Engineer: A lone tryptophan sits in an arginine-rich strand of our target, a DUF397 domain-containing protein from Pseudonocardiaceae. Its sequence, possibly a single domain, is: MDLVERAATPSVGTRRAWRIHCSDVVNRERCLTVVVDKGKVVLVGPPGETAVLSAGQLGQLRTALREAADQAER

The binder is a nanobody, numbered sequentially rather than by an antibody scheme, and starts as: QVQLQESGGGLVQAGGSLRLSCAASRSISIFDSVNWYRQPPGMQRELVATITSGGDINYADSVKGRFTISRDRARNTVYLQMNSLKPEDTGVYYCNAEEINDREHLLTDYWGQGTQVTVSS

In silico complex, binder last:
Amino acid sequence: MDLVERAATPSVGTRRAWRIHCSDVVNRERCLTVVVDKGKVVLVGPPGETAVLSAGQLGQLRTALREAADQAER
Amino acid sequence: QVQLQESGGGLVQAGGSLRLSCAASRSISIFDSVNWYRQPPGMQRELVATITSGGDINYADSVKGRFTISRDRARNTVYLQMNSLKPEDTGVYYCNAEEINDREHLLTDYWGQGTQVTVSS
Repeated sequence: MDLVERAATPSVGTRRAWRIHCSDVVNRERCLTVVVDKGKVVLVGPPGETAVLSAGQLGQLRTALREAADQAER
Repeated sequence: QVQLQESGGGLVQAGGSLRLSCAASRSISIFDSVNWYRQPPGMQRELVATITSGGDINYADSVKGRFTISRDRARNTVYLQMNSLKPEDTGVYYCNAEEINDREHLLTDYWGQGTQVTVSS
């Protein structure tokens, strides 16, 4: 283990992510985020809330999921 | 580029307190979240606390009621106030920030170098 090198070396990571606007059940503006992480597609919803999407917002989610699935299969 | 620098670690007796600082080289308002992680000796890194751009705050169960995350936008700094420290809080504490670029569909993680916290019994 090289704890000295890890402590001395700042790092940056990138992942593909798509932010989808949505609402919660009381109509507050929230986001649902689609992230690709090590071959997995992760949906990060509003913390402790339900995500509600209109038809147009659902279309954006569909597109994001298609792109994420393609990225994850690589 | 973004640089994160932690400070405030050290050796402290059980029951004591420390305040960690994470200074960012750019406005912390650009991050979707700023997080504190820790890595105990010989163990995996674990999330300790998070503050989102909207001000939502979450803690790991093991630190709730003892640790407080806060931010100072004017100083581009996020803090972790650690009270009632226990030997099991020993580890390297890392600051992490996440930024989402909607145009490029990228989530970028920035990590600091870490600061050692040692809690003696």

Analyst: All structures here, and every verdict on whether a replacement helps or harms binding, are computed rather than measured. Each trial builds on the current lead and is compared with it.

Engineer: The first trial is Y110→F, in the binder's CDR3 loop. What happens?

Analyst: It is predicted to be about neutral, so the starting design stays. F110 rests against target V12, but the start has no reliable placement, so there are no earlier contacts to compare.

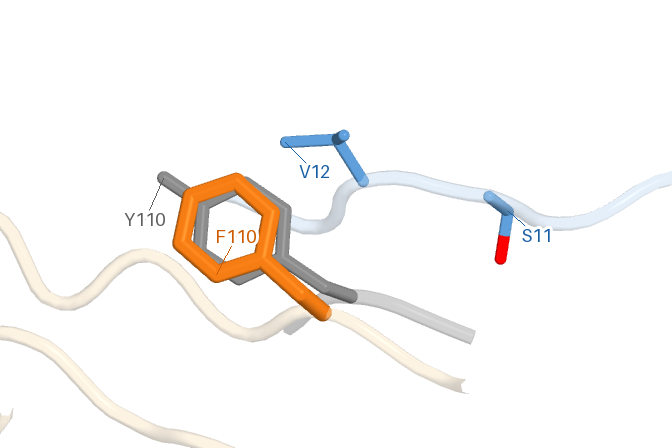
Y110→F beside target S11 and V12, with the old side chain gray, the new one orange and target residues blue. Each close-up shows one of several predicted models, with close polar atoms joined by dashes; the description keeps to bonds found in a majority of the models.

Engineer: What about I100→L, L106→G and L107→W, all in CDR3?

Analyst: Predicted binding is reduced. Neither version docks convincingly, so contacts cannot explain the difference.

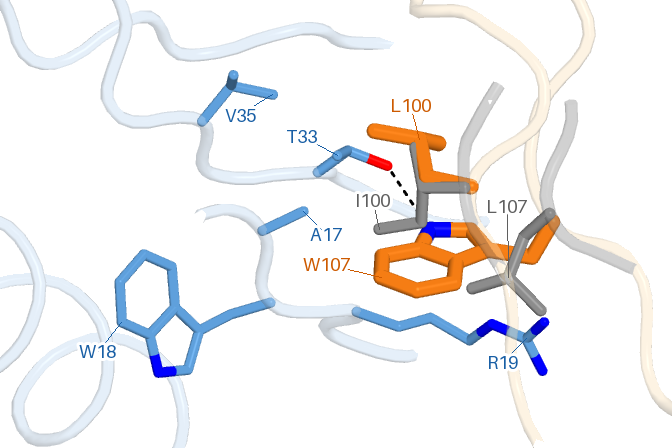
L107→W and I100→L near target A17, W18 and R19, with the old binder laid onto the new pose.

Engineer: And D32→E in CDR1, with I100→W and H105→Q in CDR3?

Analyst: The combination is computed to be unfavorable. The binder's position remains uncertain, and no single replacement can be blamed.

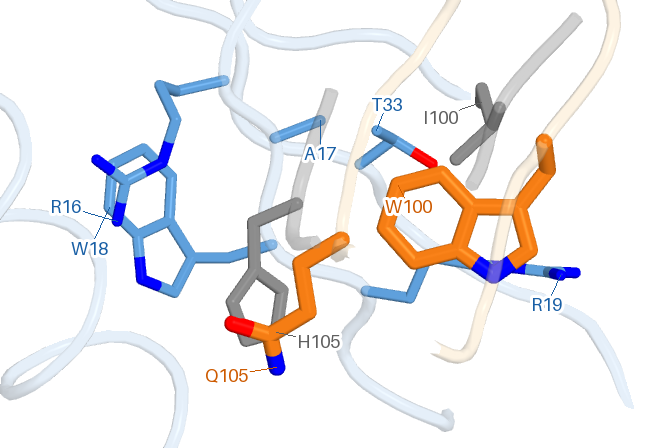
H105→Q and I100→W near target R16, A17, W18 and R19.

Engineer: How does D109→Y in CDR3 fare?

Analyst: Predicted binding is improved, and this becomes the current lead. The binder now has a defined placement: Y109 lies along target V12, G13, T14 and R15, with a backbone-to-backbone hydrogen bond to G13. A broad ring probably covers the surface beside that glycine better than a small, charged aspartate.

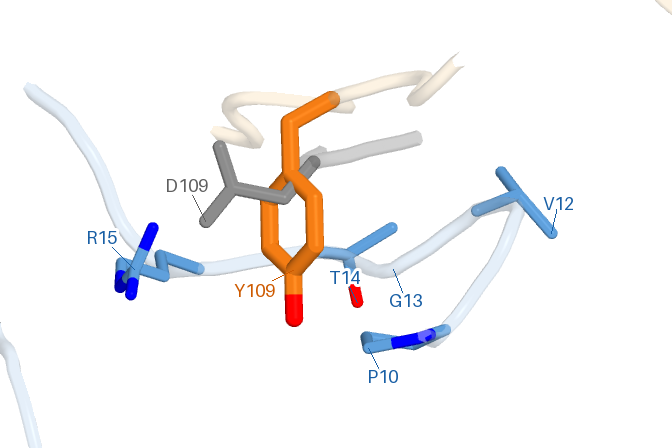
D109→Y with target V12, G13, T14 and R15.

Engineer: Next come D32→L, T52→Y and D102→S, one in each CDR.

Analyst: The modelled interaction gets weaker. In the current lead, binder D32 and D102 form salt bridges with target R19, while binder T52 grazes target P47. The variant has no dependable placement, plausibly because the arginine loses its acidic partners, though the bulky tyrosine could also matter.

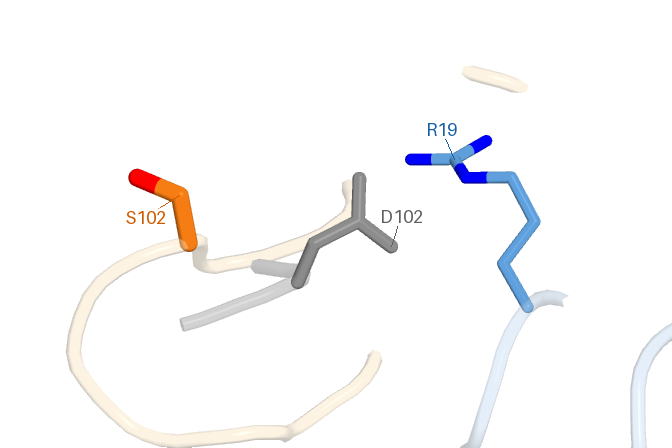
D102→S beside target R19, with the variant laid onto the earlier design's pose.

Engineer: What does D102→P do alone?

Analyst: It is predicted to be deleterious. Binder D102 both presses against target R19 and pairs with its charge, and with proline the docking becomes uncertain. Losing the charge is a likely cause, although proline may also distort the loop.

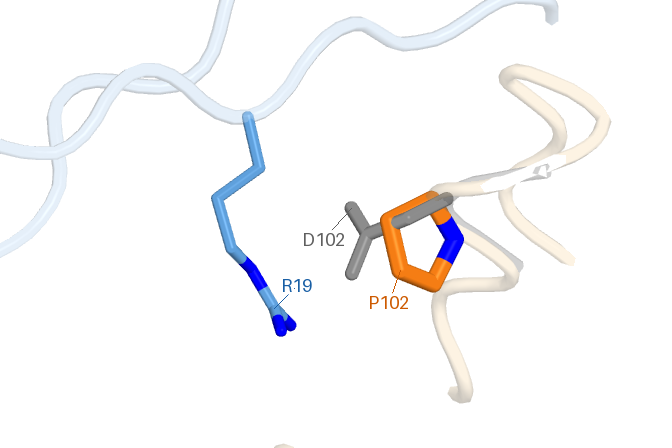
D102→P next to target R19.

Engineer: How about D32→N, with I57→V in CDR2 and E98→D in CDR3?

Analyst: Together they are computed to be favorable, and all carry forward. Binder N32 hydrogen-bonds to target R19 in place of the salt bridge, while positions 57 and 98 make no consistent contact before or after. Binder T52 settles onto target P47, and binder I100 loses a backbone hydrogen bond to target R19. These mixed changes do not reveal which replacement helps.

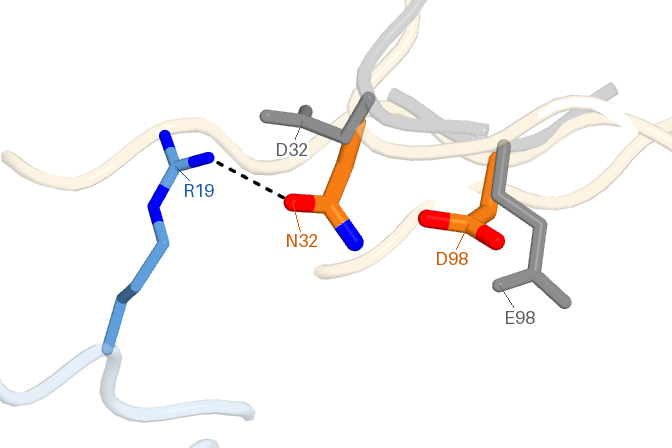
D32→N and E98→D with target R19.

Engineer: What comes of T52→E and D56→E in CDR2?

Analyst: Predicted binding is reduced. Binder position 56 keeps its salt bridge to target R30, but E52 only brushes target R30 and P47, where threonine sat against the proline. A long, charged side chain may suit that nonpolar ring poorly, though it is not tested alone.

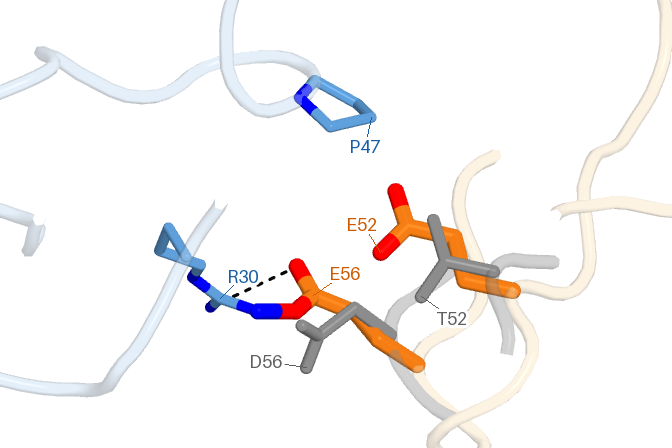
D56→E and T52→E near target R30 and P47.

Engineer: And G55→R in CDR2 with Y110→W?

Analyst: The modelled interaction gets stronger, so both join the current lead. Binder position 55 has no lasting contact either way. W110 leans on target V12 as tyrosine did, and binder L106 gains contact with target T14. The larger ring may cover the valine better, but the credit belongs to the pair.

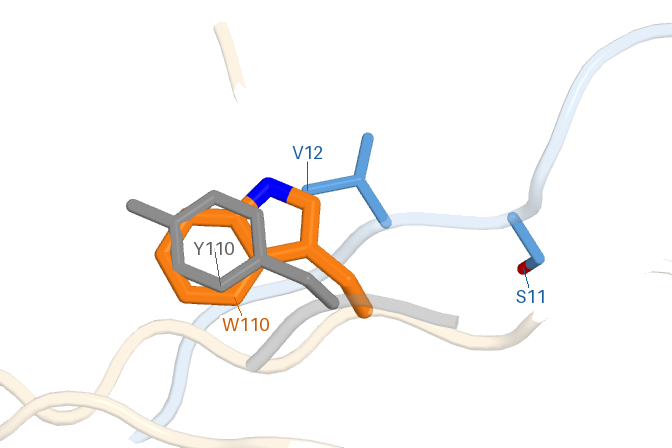
Y110→W beside target S11 and V12.

Engineer: Now N32→F, with T52→V and N58→T in CDR2?

Analyst: That is computed to be strongly unfavorable. In the current lead, binder N32 hydrogen-bonds to target R19, and binder T52 and N58 rest on target P47. The variant cannot be placed reliably. Phenylalanine cannot supply that side-chain hydrogen bond, but both patches change at once.

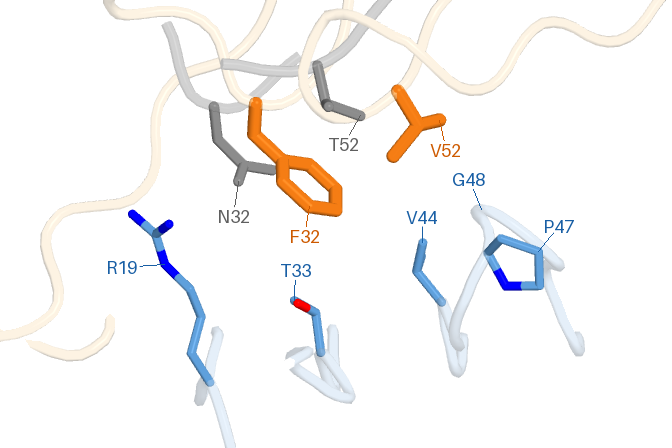
N32→F and T52→V near target R19, P47 and G48.

Engineer: What about T52→Y, D102→S and Y109→N together?

Analyst: Predicted binding is greatly reduced, with no clear docking. The old residues meet target P47, R19 and the G13 to R15 stretch respectively, and binder Y109 also hydrogen-bonds to target R15 in the current lead. Disturbing any of these could contribute.

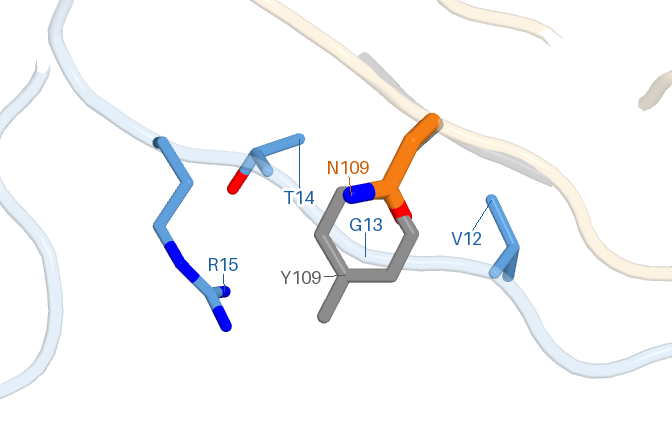
Y109→N with target V12 through R15, with the variant laid onto the earlier design's pose.

Engineer: And Y109→Q by itself?

Analyst: The modelled interaction gets much weaker. Tyrosine's fit along target G13, T14 and R15 gives way to an uncertain placement. Glutamine can also form hydrogen bonds, so the aromatic surface is probably what is missed.

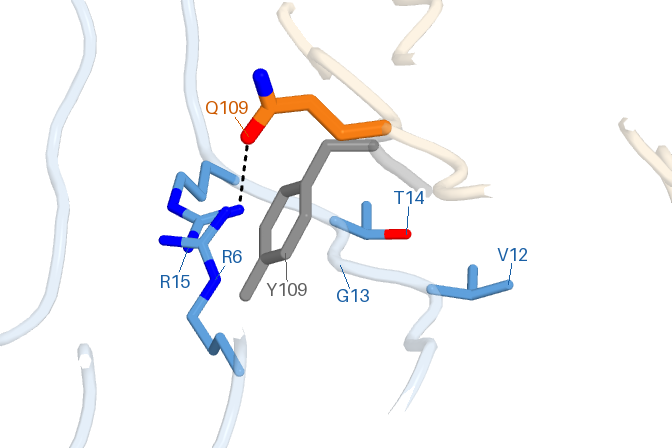
Y109→Q near target V12, G13, T14 and R15.

Engineer: How does L107→V in CDR3 turn out?

Analyst: It is predicted to be highly deleterious. Binder L107 pairs its backbone with target R15 and nestles against R15 and A17, whereas the valine variant has no trustworthy placement. Valine generally suits strands, so its shorter reach or different branching is the likelier problem.

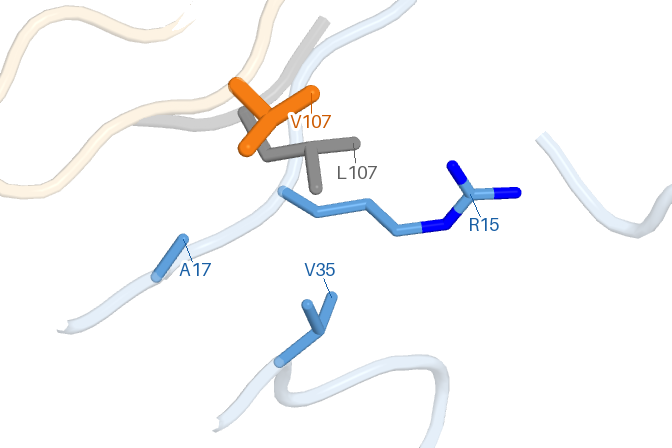
L107→V with target R15, A17 and V35.

Engineer: What of H105→P with Y109→D, in the same loop?

Analyst: Predicted binding is sharply reduced, and the docking is unresolved. Binder H105 makes backbone hydrogen bonds with target R16 and A17 and lies against W18, the target's tryptophan. Proline lacks a backbone amide hydrogen and may disrupt that pairing, but removing the ring of binder Y109 could be enough.

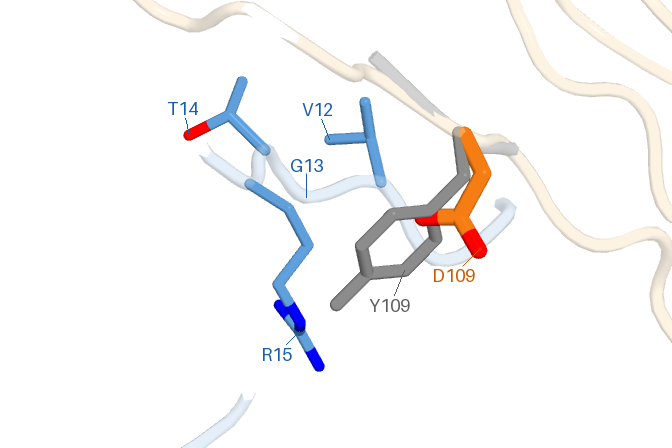
Y109→D near target V12 through R15, with the variant laid onto the earlier design's pose.

Engineer: And H105→Y alone?

Analyst: It is computed to be very unfavorable. Tyrosine keeps the backbone bond to target A17 and the contact with W18, but the bond to target R16 disappears, and binder L106 leaves target T14. The larger ring may shift the loop along the strand.

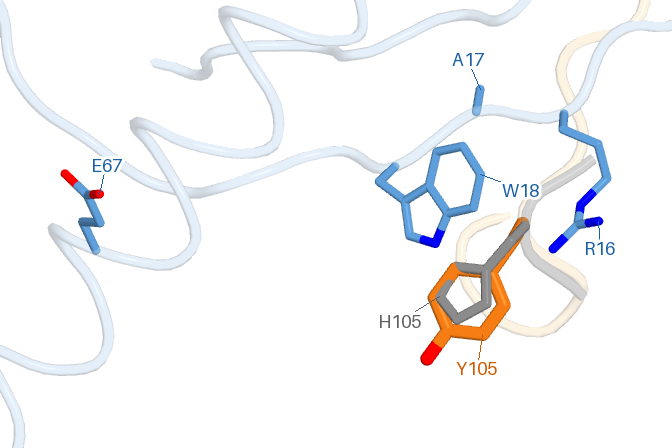
H105→Y beside target R16, A17, W18 and E67.

Engineer: What happens with G54→R and D56→G in CDR2?

Analyst: They are predicted to be beneficial, and both are kept. Where glycine had no regular contact, binder R54 forms a salt bridge with target E29, makes a backbone hydrogen bond with R30 and lies against C31. Binder G56 gives up the salt bridge to target R30, only skimming it and P47, while binder T50 and N58 gain contacts with target P47 and G48 respectively. The new contacts seem to outweigh the loss.

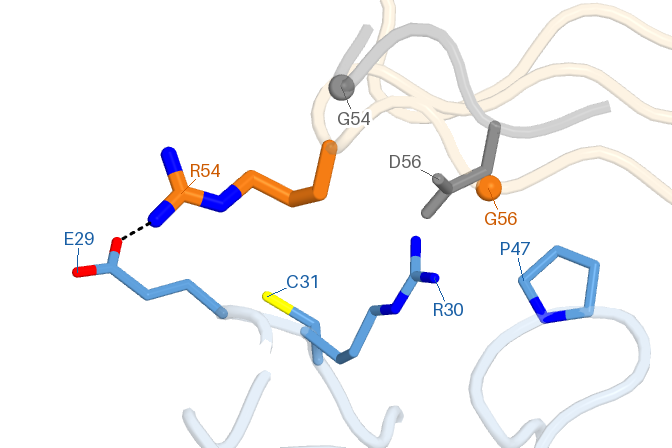
G54→R and D56→G with target E29, R30, C31 and P47.

Engineer: And V57→T and N58→G in CDR2, with D102→P?

Analyst: The modelled interaction gets far weaker, leaving no credible placement. Binder V57 only grazes target P47, but N58 covers target P47 and G48, and D102 pairs with target R19. D102→P is unfavorable alone in an earlier lead, and removing the asparagine side chain may add to the cost.

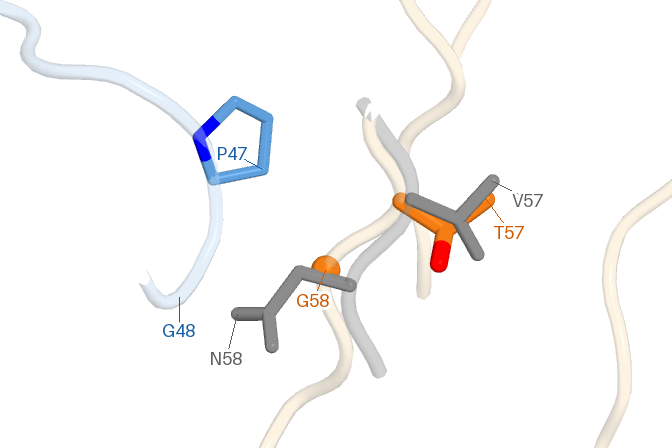
N58→G and V57→T near target P47 and G48.

Engineer: Which design is best overall?

Analyst: The current lead, carrying D32→N, G54→R, G55→R, D56→G, I57→V, E98→D, D109→Y and Y110→W. Its predicted binding is greatly improved over the start, with moderate confidence in the interface. Its sequence is: QVQLQESGGGLVQAGGSLRLSCAASRSISIFNSVNWYRQPPGMQRELVATITSRRGVNYADSVKGRFTISRDRARNTVYLQMNSLKPEDTGVYYCNADEINDREHLLTYWWGQGTQVTVSS

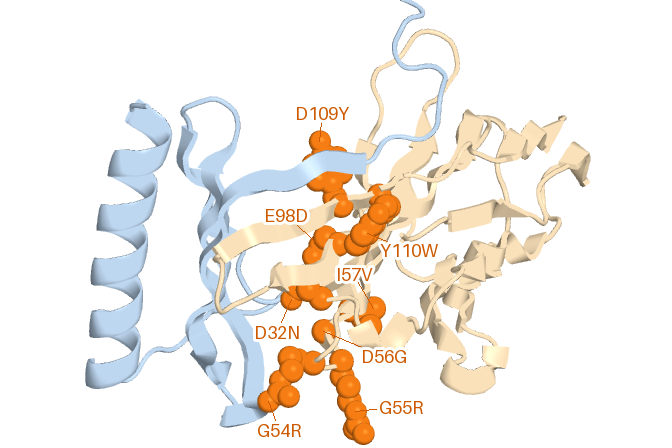
The whole final complex, with the target pale blue, the binder pale orange and side chains that differ from the start as orange spheres.

Engineer: So what does this target want from a binder?

Analyst: The predictions favor a chain running alongside the target's strand, with binder H105, L107, Y109 and framework W111 pairing backbones with target A17, R15, G13 and S11 respectively. Single replacements support histidine over tyrosine at 105, leucine over valine at 107, and tyrosine over aspartate or glutamine at 109. An aromatic residue at binder 110 covers target V12.

At target R19, the predictions favor an acidic binder D102, with N32 as a hydrogen-bonding partner. In CDR2, they favor compact T50, T52 and N58 around target P47, and a long, positive R54 reaching target E29. The CDR1 and CDR2 preferences are less certain, since they rest on contacts and combined replacements.

The models argue against proline at binder 102, losing the ring at 109 and, more tentatively, bulky or charged residues at 52. Along the paired strand, even a chemically similar replacement can cost a great deal of predicted binding.